The target was an IraD/Gp25-like domain-containing protein.

Target sequence (possibly a single domain of the protein): MKGMDAKTGKALEEIDHLKQSIIDILTTPVNSRIMRRSYGSRLFELVDKPVNRDLTLEIYAATAEALGKFEMRFKLEKVKMTEVKEGKVTLDLEGLYVPSGKNIRFDGVVV

Starting minibinder: NDLSEAELEVAAKRSERRLARIAKRGLPGASPALKRTLLEAFREELEAELAEGSSDPRLVRRYVREYGRRARREVLAIQ

This is the structural model for those sequences.
């Protein structure tokens, strides 16, 4: 059940820290941090709208902008919006983990 | 009560300009895969919009192809 060596455990910790950083960036509204006003994303502006309109391009672009600015370990390659409901969006993200050169996925990211 | 061909082209041009603004904001430094992801979403959204205005699927496909090709050139030019 547990069989991870120290190297495998370190890699999982790095990916978990990456995921936490990605979620923090995407769920932190820009201008909401006193010491880093540019940090975060504009996704909150997009998911807060009650009108049914086509937001897919804007959500994808906002996600790409925020991760490109603030998470250099992850090069986003694919994003898919799997659910839009009541002020939140669920995203599947896929991209390159730069330190390892490997493709990784984060499914079900709620923002 | 289909839109005229001229009206469909106005709608497609408007969508292209919106894409260009969005892409310039989000795609500097983007991988080819991410550019393709955005272009696929653009084509899907454009097709849905034009199909609301026209019951002629060949006409809709023609404008989606034309403006998809234009969008691809614009997006691939982003560094």
């Amino acid at each position: 059940m547990k069989g991870m060596d120290a190297k495998t455990g370190k890699a999982l910790e790095e990916i978990d820290h990456l995921k936490q950083s990605i979620i923090d960036i995407l769920t932190t509204p820009v201008n909401s941090r006193i010491m880093r006003r540019s940090y975060g994303s504009r996704l909150f502006e997009l998911v807060d709208k009650p009108v049914n309109r086509d937001l897919t391009l804007e959500i994808y672009a906002a996600t790409a902008e925020a991760l490109g600015k603030f998470e250099m370990r992850f090069k986003l390659e694919k994003v898919k919006m799997t659910e839009v409901k009541e002020g939140k969006v669920t995203l599947d993200l896929e991209g390159l983990y730069v330190p390892s050169g490997k493709n990784i996925r984060f499914d079900g990211v709620v923002v | 009560n289909d839109l005229s061909e001229a009206e469909l082209e106005v709608a497609a041009k408007r969508s292209e300009r919106r894409l260009a603004r969005i892409a310039k904001r989000g795609l500097p430094g983007a991988s080819p895969a991410l550019k393709r992801t955005l272009l696929e979403a653009f084509r899907e959204e454009l097709e849905a919009e034009l199909a609301e205005g026209s019951s002629d699927p060949r006409l809709v496909r023609r404008y989606v192809r034309e403006y998809g090709r234009r969008a691809r050139r614009e997006v691939l030019a982003i560094q």

All structures and outcomes described here were computed predictions, and none was measured in a laboratory.

The first candidate carried S31T, in a binder loop where Ser31 hydrogen-bonded to the backbone of target Leu76. The swap was predicted to be neutral, and the starting design remained the incumbent. Thr31 kept the bond and touched target Glu77, while binder Leu38 reached target Tyr60. Either hydroxyl side chain apparently served.

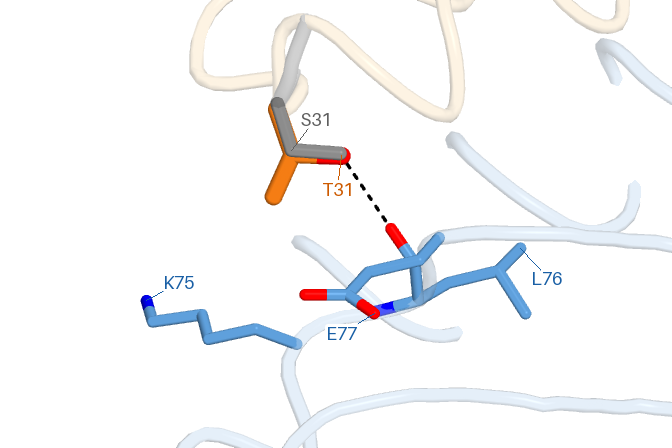
S31T with target Lys75, Leu76 and Glu77, showing the old side chain in gray, the new one in orange and target residues in blue. Throughout, dashed lines are the polar contacts of just the one model drawn; the discussion ignores those that don't recur across predictions.

T37N altered the binder's second helix, where Thr37 lay against target Tyr60 and hydrogen-bonded to the backbone of target Glu77. This candidate scored above the incumbent and replaced it. Asn37 instead rested on target Lys78 and bonded to the Val79 backbone, suggesting that its longer-reaching amide suited this strand. Elsewhere, binder Arg18, Gly29 and Leu38 gained contacts with target Asp54, Lys75 and Tyr60, respectively, while binder Leu19 and Glu45 lost some.

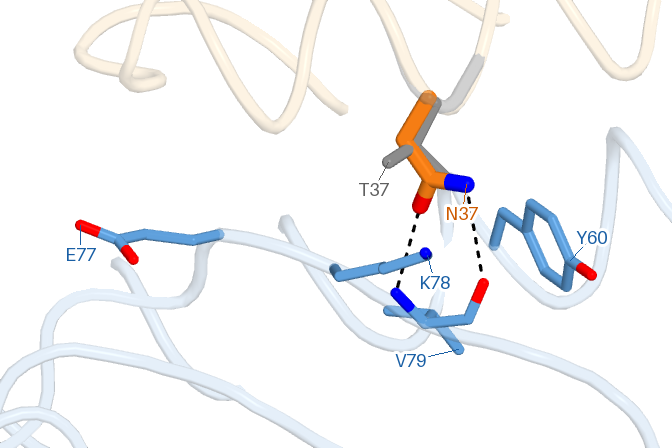
T37N with target Tyr60, Glu77, Lys78 and Val79.

N37Y exchanged that asparagine, with its contacts to target Lys78 and Val79, for an aromatic residue. Predicted binding was much weaker, and Asn37 stayed. Tyr37 kept both contacts and added target Tyr60, but binder Gly29 lost its backbone hydrogen bond to target Lys75. The bulky ring may have displaced the neighboring loop, although the contacts hardly explained so large a drop.

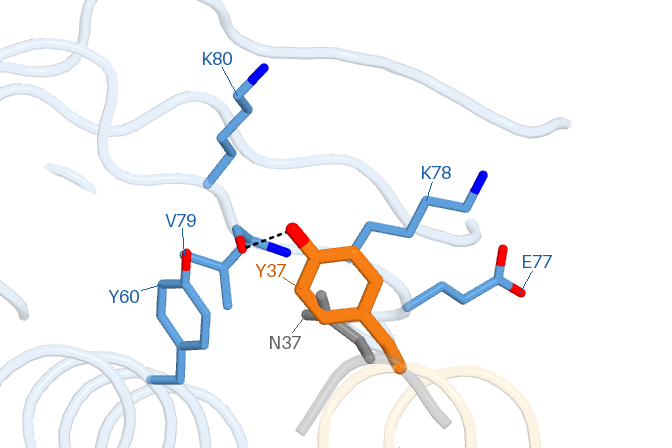
N37Y beside target Tyr60 and Glu77 through Lys80.

L34K introduced a charge where binder Leu34 nestled against target Leu76 and Glu77 and shared a backbone-to-backbone hydrogen bond with the latter. The candidate scored far below the incumbent and was dropped. It could not be placed reliably on the target. A likely cause was the cost of burying a charged amine at a site suited to a nonpolar side chain.

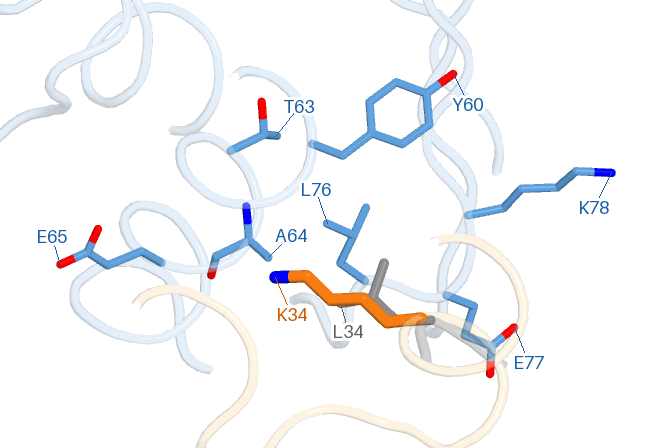
L34K, laid onto the incumbent's pose, with target residues including Tyr60, Ala64, Leu76 and Glu77.

E45Y replaced binder Glu45, which touched target Arg53 and Leu57, hydrogen-bonded to Thr56 and sat near the like-charged Asp54. Predicted binding was essentially unchanged, so the incumbent stood. Tyr45 lay against target Arg53, Asp54 and Leu57, binder Glu49 formed a salt bridge with target Arg53, and binder Leu34 met target Ala64. Relief of charge repulsion may have offset the lost hydrogen bond.

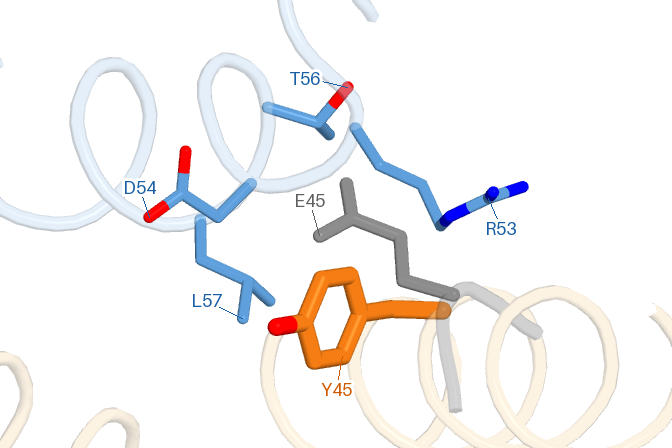
E45Y with target Arg53, Asp54, Thr56 and Leu57.

I22K and N37I were made together. Ile22, on the binder's first helix, contacted target Leu57 and Glu58, while Asn37 engaged target Lys78 and Val79. The result was a far poorer predicted binder, and neither swap was kept. No dependable pose emerged. Losing either the nonpolar contact or the amide's hydrogen bond could have been responsible, and this candidate could not separate the two.

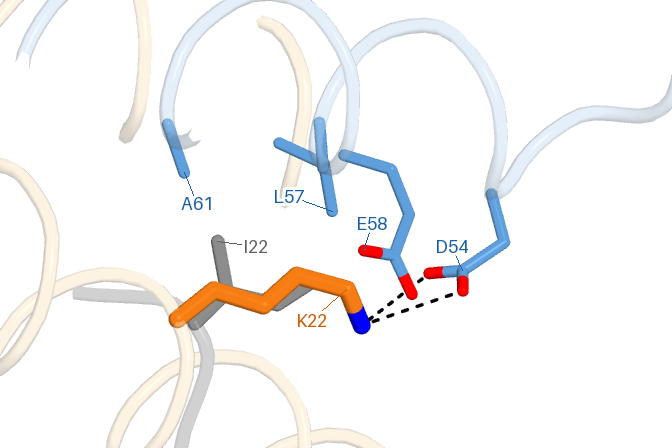
I22K with target Asp54, Leu57, Glu58 and Ala61.

R25K changed binder Arg25, which formed a salt bridge with target Glu65 while pressing against the like-charged target Arg42. The candidate scored level with the incumbent and was set aside. Lys25 touched both residues without the salt bridge, implying that this ion pair contributed little.

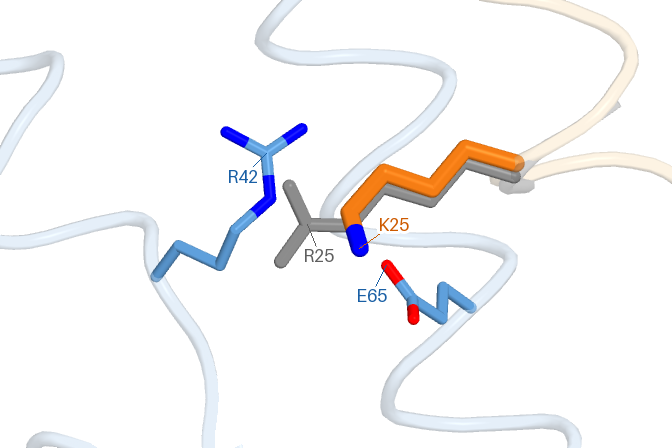
R25K with target Arg42 and Glu65.

E45D shortened the binder glutamate that bonded to target Thr56 and touched Arg53 and Leu57. The predicted effect was neutral, and Glu45 remained. Asp45 only grazed those three residues, so close contact here seemed dispensable.

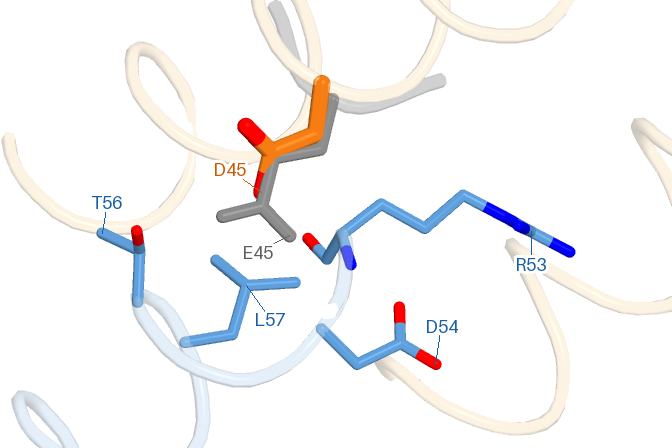
E45D with target Arg53, Asp54, Thr56 and Leu57.

L38F enlarged binder Leu38, which sat on the second helix against target Leu57 and Tyr60. Predicted binding was stronger, and the candidate became the incumbent, now carrying T37N and L38F. Phe38 had the same partners, while binder Glu45 lost contact with target Arg53. The broader aromatic side chain probably filled this nonpolar patch of the target helix more completely.

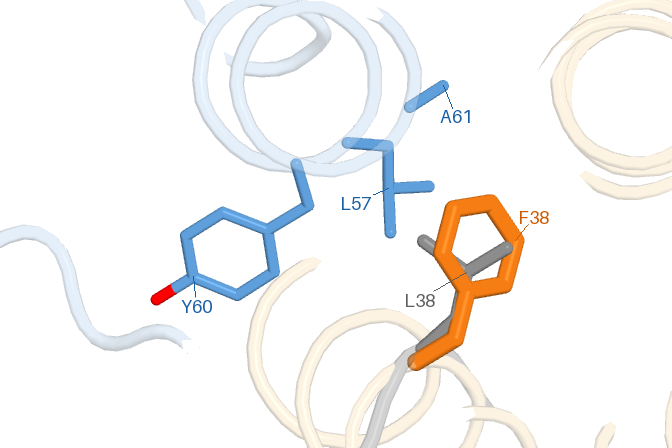
L38F with target Leu57, Tyr60 and Ala61.

V10A trimmed binder Val10, a first-helix residue with no persistent target contact. The candidate scored about the same as the incumbent and was not adopted. Ala10 was equally disengaged, which presumably explained the indifference.

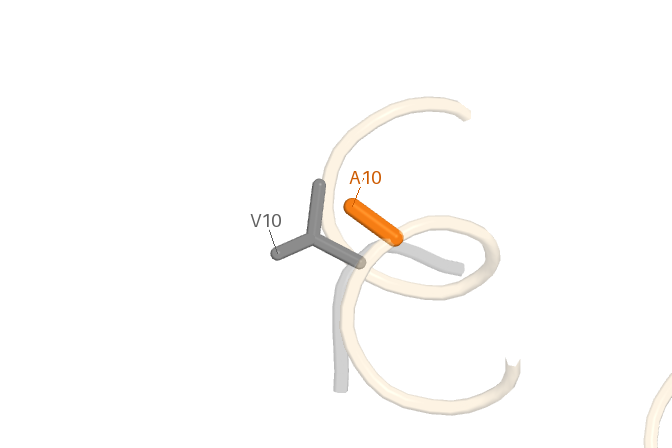
V10A, with no target residue near enough to draw.

A33V and L34E changed neighbors on the binder's second helix. Ala33 touched target Glu77, and Leu34 lay against both Leu76 and Glu77. The pair was predicted to be strongly deleterious and was discarded. The complex had no trustworthy arrangement. Together with L34K, this suggested that position 34 tolerated neither charge, although a contribution from Val33 could not be excluded.

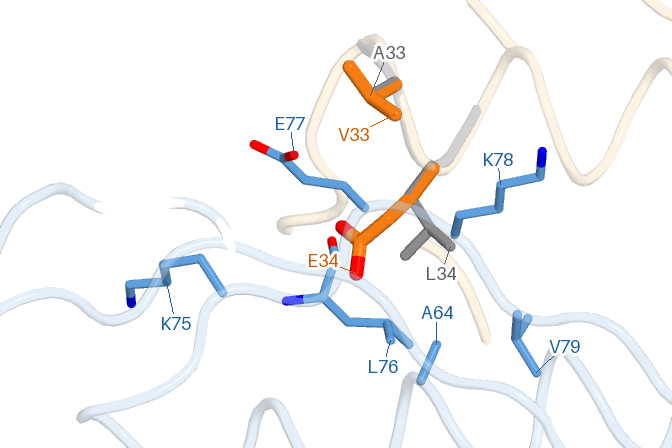
L34E and A33V, laid onto the incumbent's pose, with target Ala64 and Lys75 through Val79.

L19A and L34M replaced two binder leucines. Leu19 only brushed target Leu57, whereas Leu34 contacted target Leu76 and Glu77. The candidate was a better predicted binder, and both swaps joined the incumbent. Ala19 remained marginal, but Met34 extended across target Leu76, Glu77, Lys78 and Val79 and kept the backbone bond to Glu77. Binder Gly26 gained a backbone hydrogen bond with target Glu65 as binder Arg25 lost its salt bridge there. A flexible, nonpolar methionine fitting along the strand was a plausible explanation, but neither swap was tested alone.

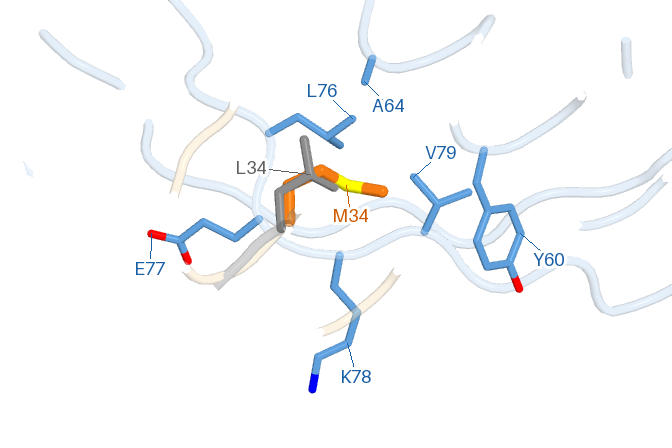
L34M with target Tyr60, Ala64 and Leu76 through Val79.

N37Y was then made in this new background, where binder Asn37 still touched target Lys78 and bonded to the Val79 backbone. It scored below the incumbent and was rejected. Tyr37 again kept those contacts and added target Tyr60. However, binder Ser31 lost target Lys75, and binder Met34 lost both its contact with target Lys78 and its backbone bond to Glu77. In both backgrounds, the ring appeared to be accommodated at the expense of other contacts along the strand.

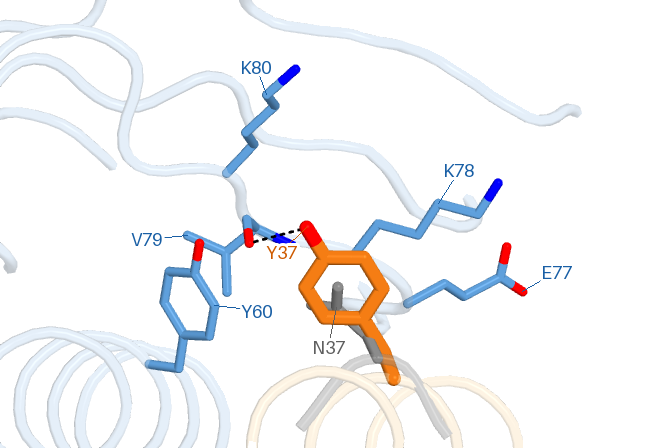
N37Y with target Tyr60, Glu77, Lys78, Val79 and Lys80.

R18K altered binder Arg18, which leaned on target Asp54 from the first helix and formed a salt bridge with it. Predicted binding was similar, and Arg18 was retained. Lys18 preserved the salt bridge, consistent with the two cations being interchangeable here.

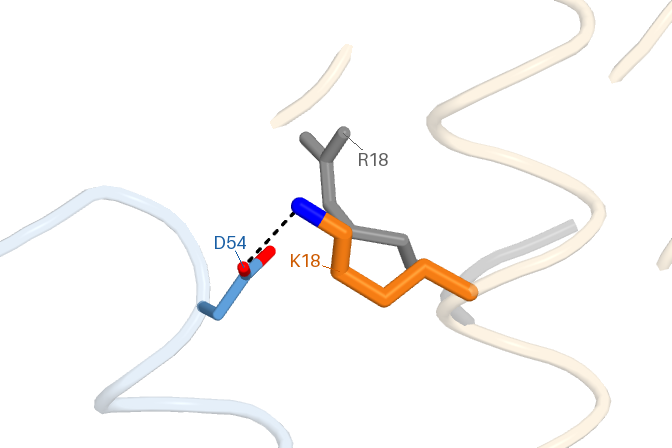
R18K with target Asp54.

A19I added bulk where binder Ala19 scarcely reached target Leu57. The swap was predicted to be neutral and was not carried forward. Ile19 settled against Leu57, but binder Ile22 lost its own contact with that residue, so one nonpolar contact may simply have replaced another.

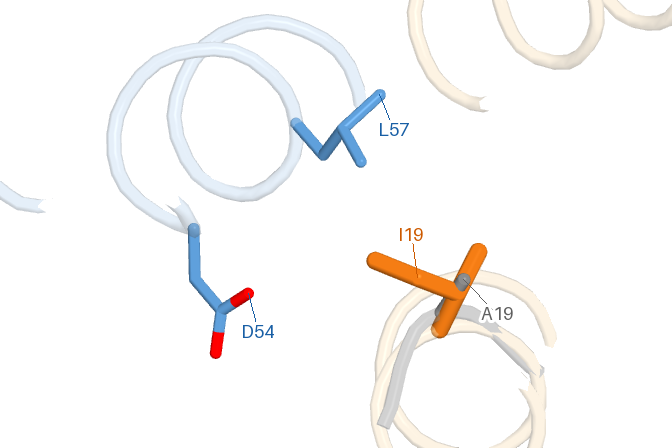
A19I with target Asp54 and Leu57.

R18E reversed the charge of binder Arg18, the salt-bridge partner of target Asp54. The candidate scored on a par with the incumbent, which stayed. Glu18 sat near the like-charged Asp54, and binder Ile22 and Met34 lost contact with target Asp54 and Lys78, respectively. A new salt bridge between binder Arg21 and target Glu58 may have compensated, or the original pair may have mattered little.

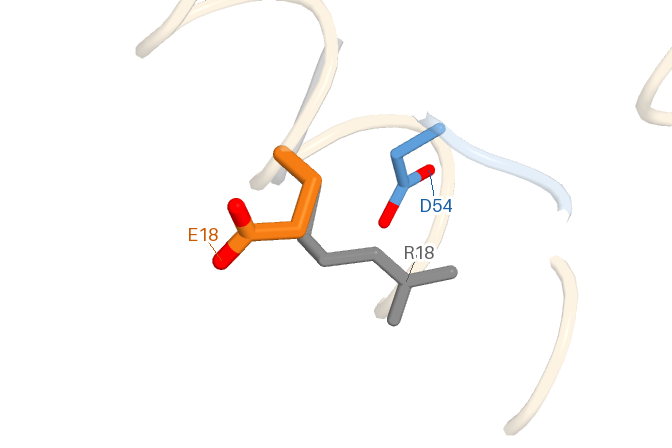
R18E with target Asp54.

A48L enlarged binder Ala48, a second-helix residue at the fringe of target Arg53. Predicted binding hardly changed, and the alanine was kept. Leu48 found no steady partner, suggesting that the added bulk lay outside the interface.

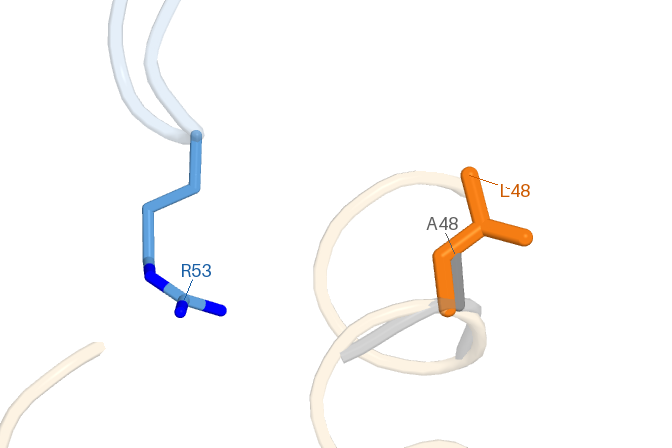
A48L with target Arg53.

A19G and I22T reduced two side chains on the binder's first helix. Ala19 skimmed target Leu57, and Ile22 contacted target Asp54, Leu57 and Glu58. The candidate was a comparable predicted binder and did not displace the incumbent. Gly19 stayed peripheral, while Thr22 touched Leu57 and Glu58 and hydrogen-bonded to the latter. Binder Glu45 lost its bond to target Thr56. This partly acidic surface seemed to accept a polar side chain as readily as a nonpolar one.

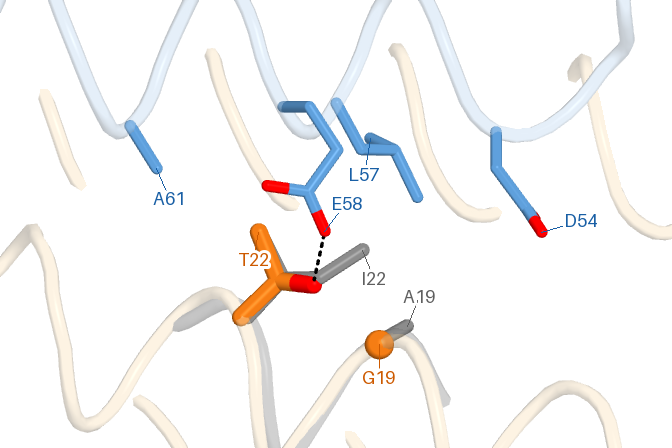
I22T and A19G with target Asp54, Leu57, Glu58 and Ala61.

R18K and I22K placed lysines where binder Arg18 paired with target Asp54 and binder Ile22 touched target Asp54, Leu57 and Glu58. The combination was predicted to be neutral, leaving the incumbent in place. Both lysines formed salt bridges with Asp54, and Lys22 also paired with Glu58 while lying against Leu57. Binder Arg25 regained its bridge to target Glu65. This tolerance of Lys22 pointed to N37I as the likelier cause of the earlier paired loss, although the backgrounds differed.

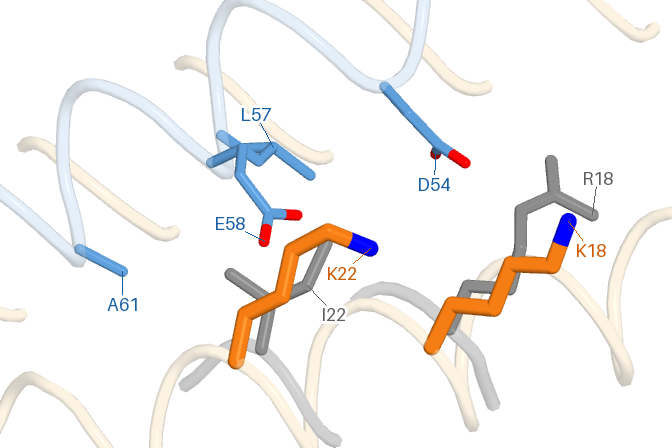
I22K and R18K with target Asp54, Leu57, Glu58 and Ala61.

The best design overall carried L19A, L34M, T37N and L38F. It scored far above the starting design, and its interface was predicted with confidence.

Final sequence: NDLSEAELEVAAKRSERRAARIAKRGLPGASPAMKRNFLEAFREELEAELAEGSSDPRLVRRYVREYGRRARREVLAIQ

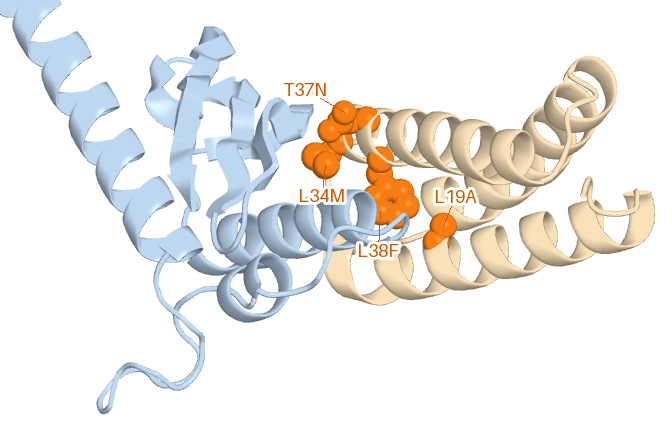
The final complex, with the target in pale blue, the binder in pale orange and side chains differing from the start as orange spheres.

Overall, the predictions favored a binder whose second helix and preceding loop followed the target strand from Lys75 to Val79 and covered the helical patch at target Leu57 and Tyr60. On the binder, this meant a nonpolar side chain at position 34 (methionine in the best design), a compact hydrogen-bonding one at 37 (asparagine over threonine) and a large hydrophobic one at 38 (phenylalanine over leucine). Binder Gly29 and a serine or threonine at 31 added hydrogen bonds to the strand, while binder Ala41 and Phe42, never varied, completed the cover of the patch.

Binder positions 18, 19, 22, 25 and 45 were more permissive, and rearranging their salt bridges brought no predicted gain. The changes to avoid were a charge at 34, tyrosine at 37 and, less certainly, isoleucine at 37, whose side chain cannot hydrogen-bond to the target backbone.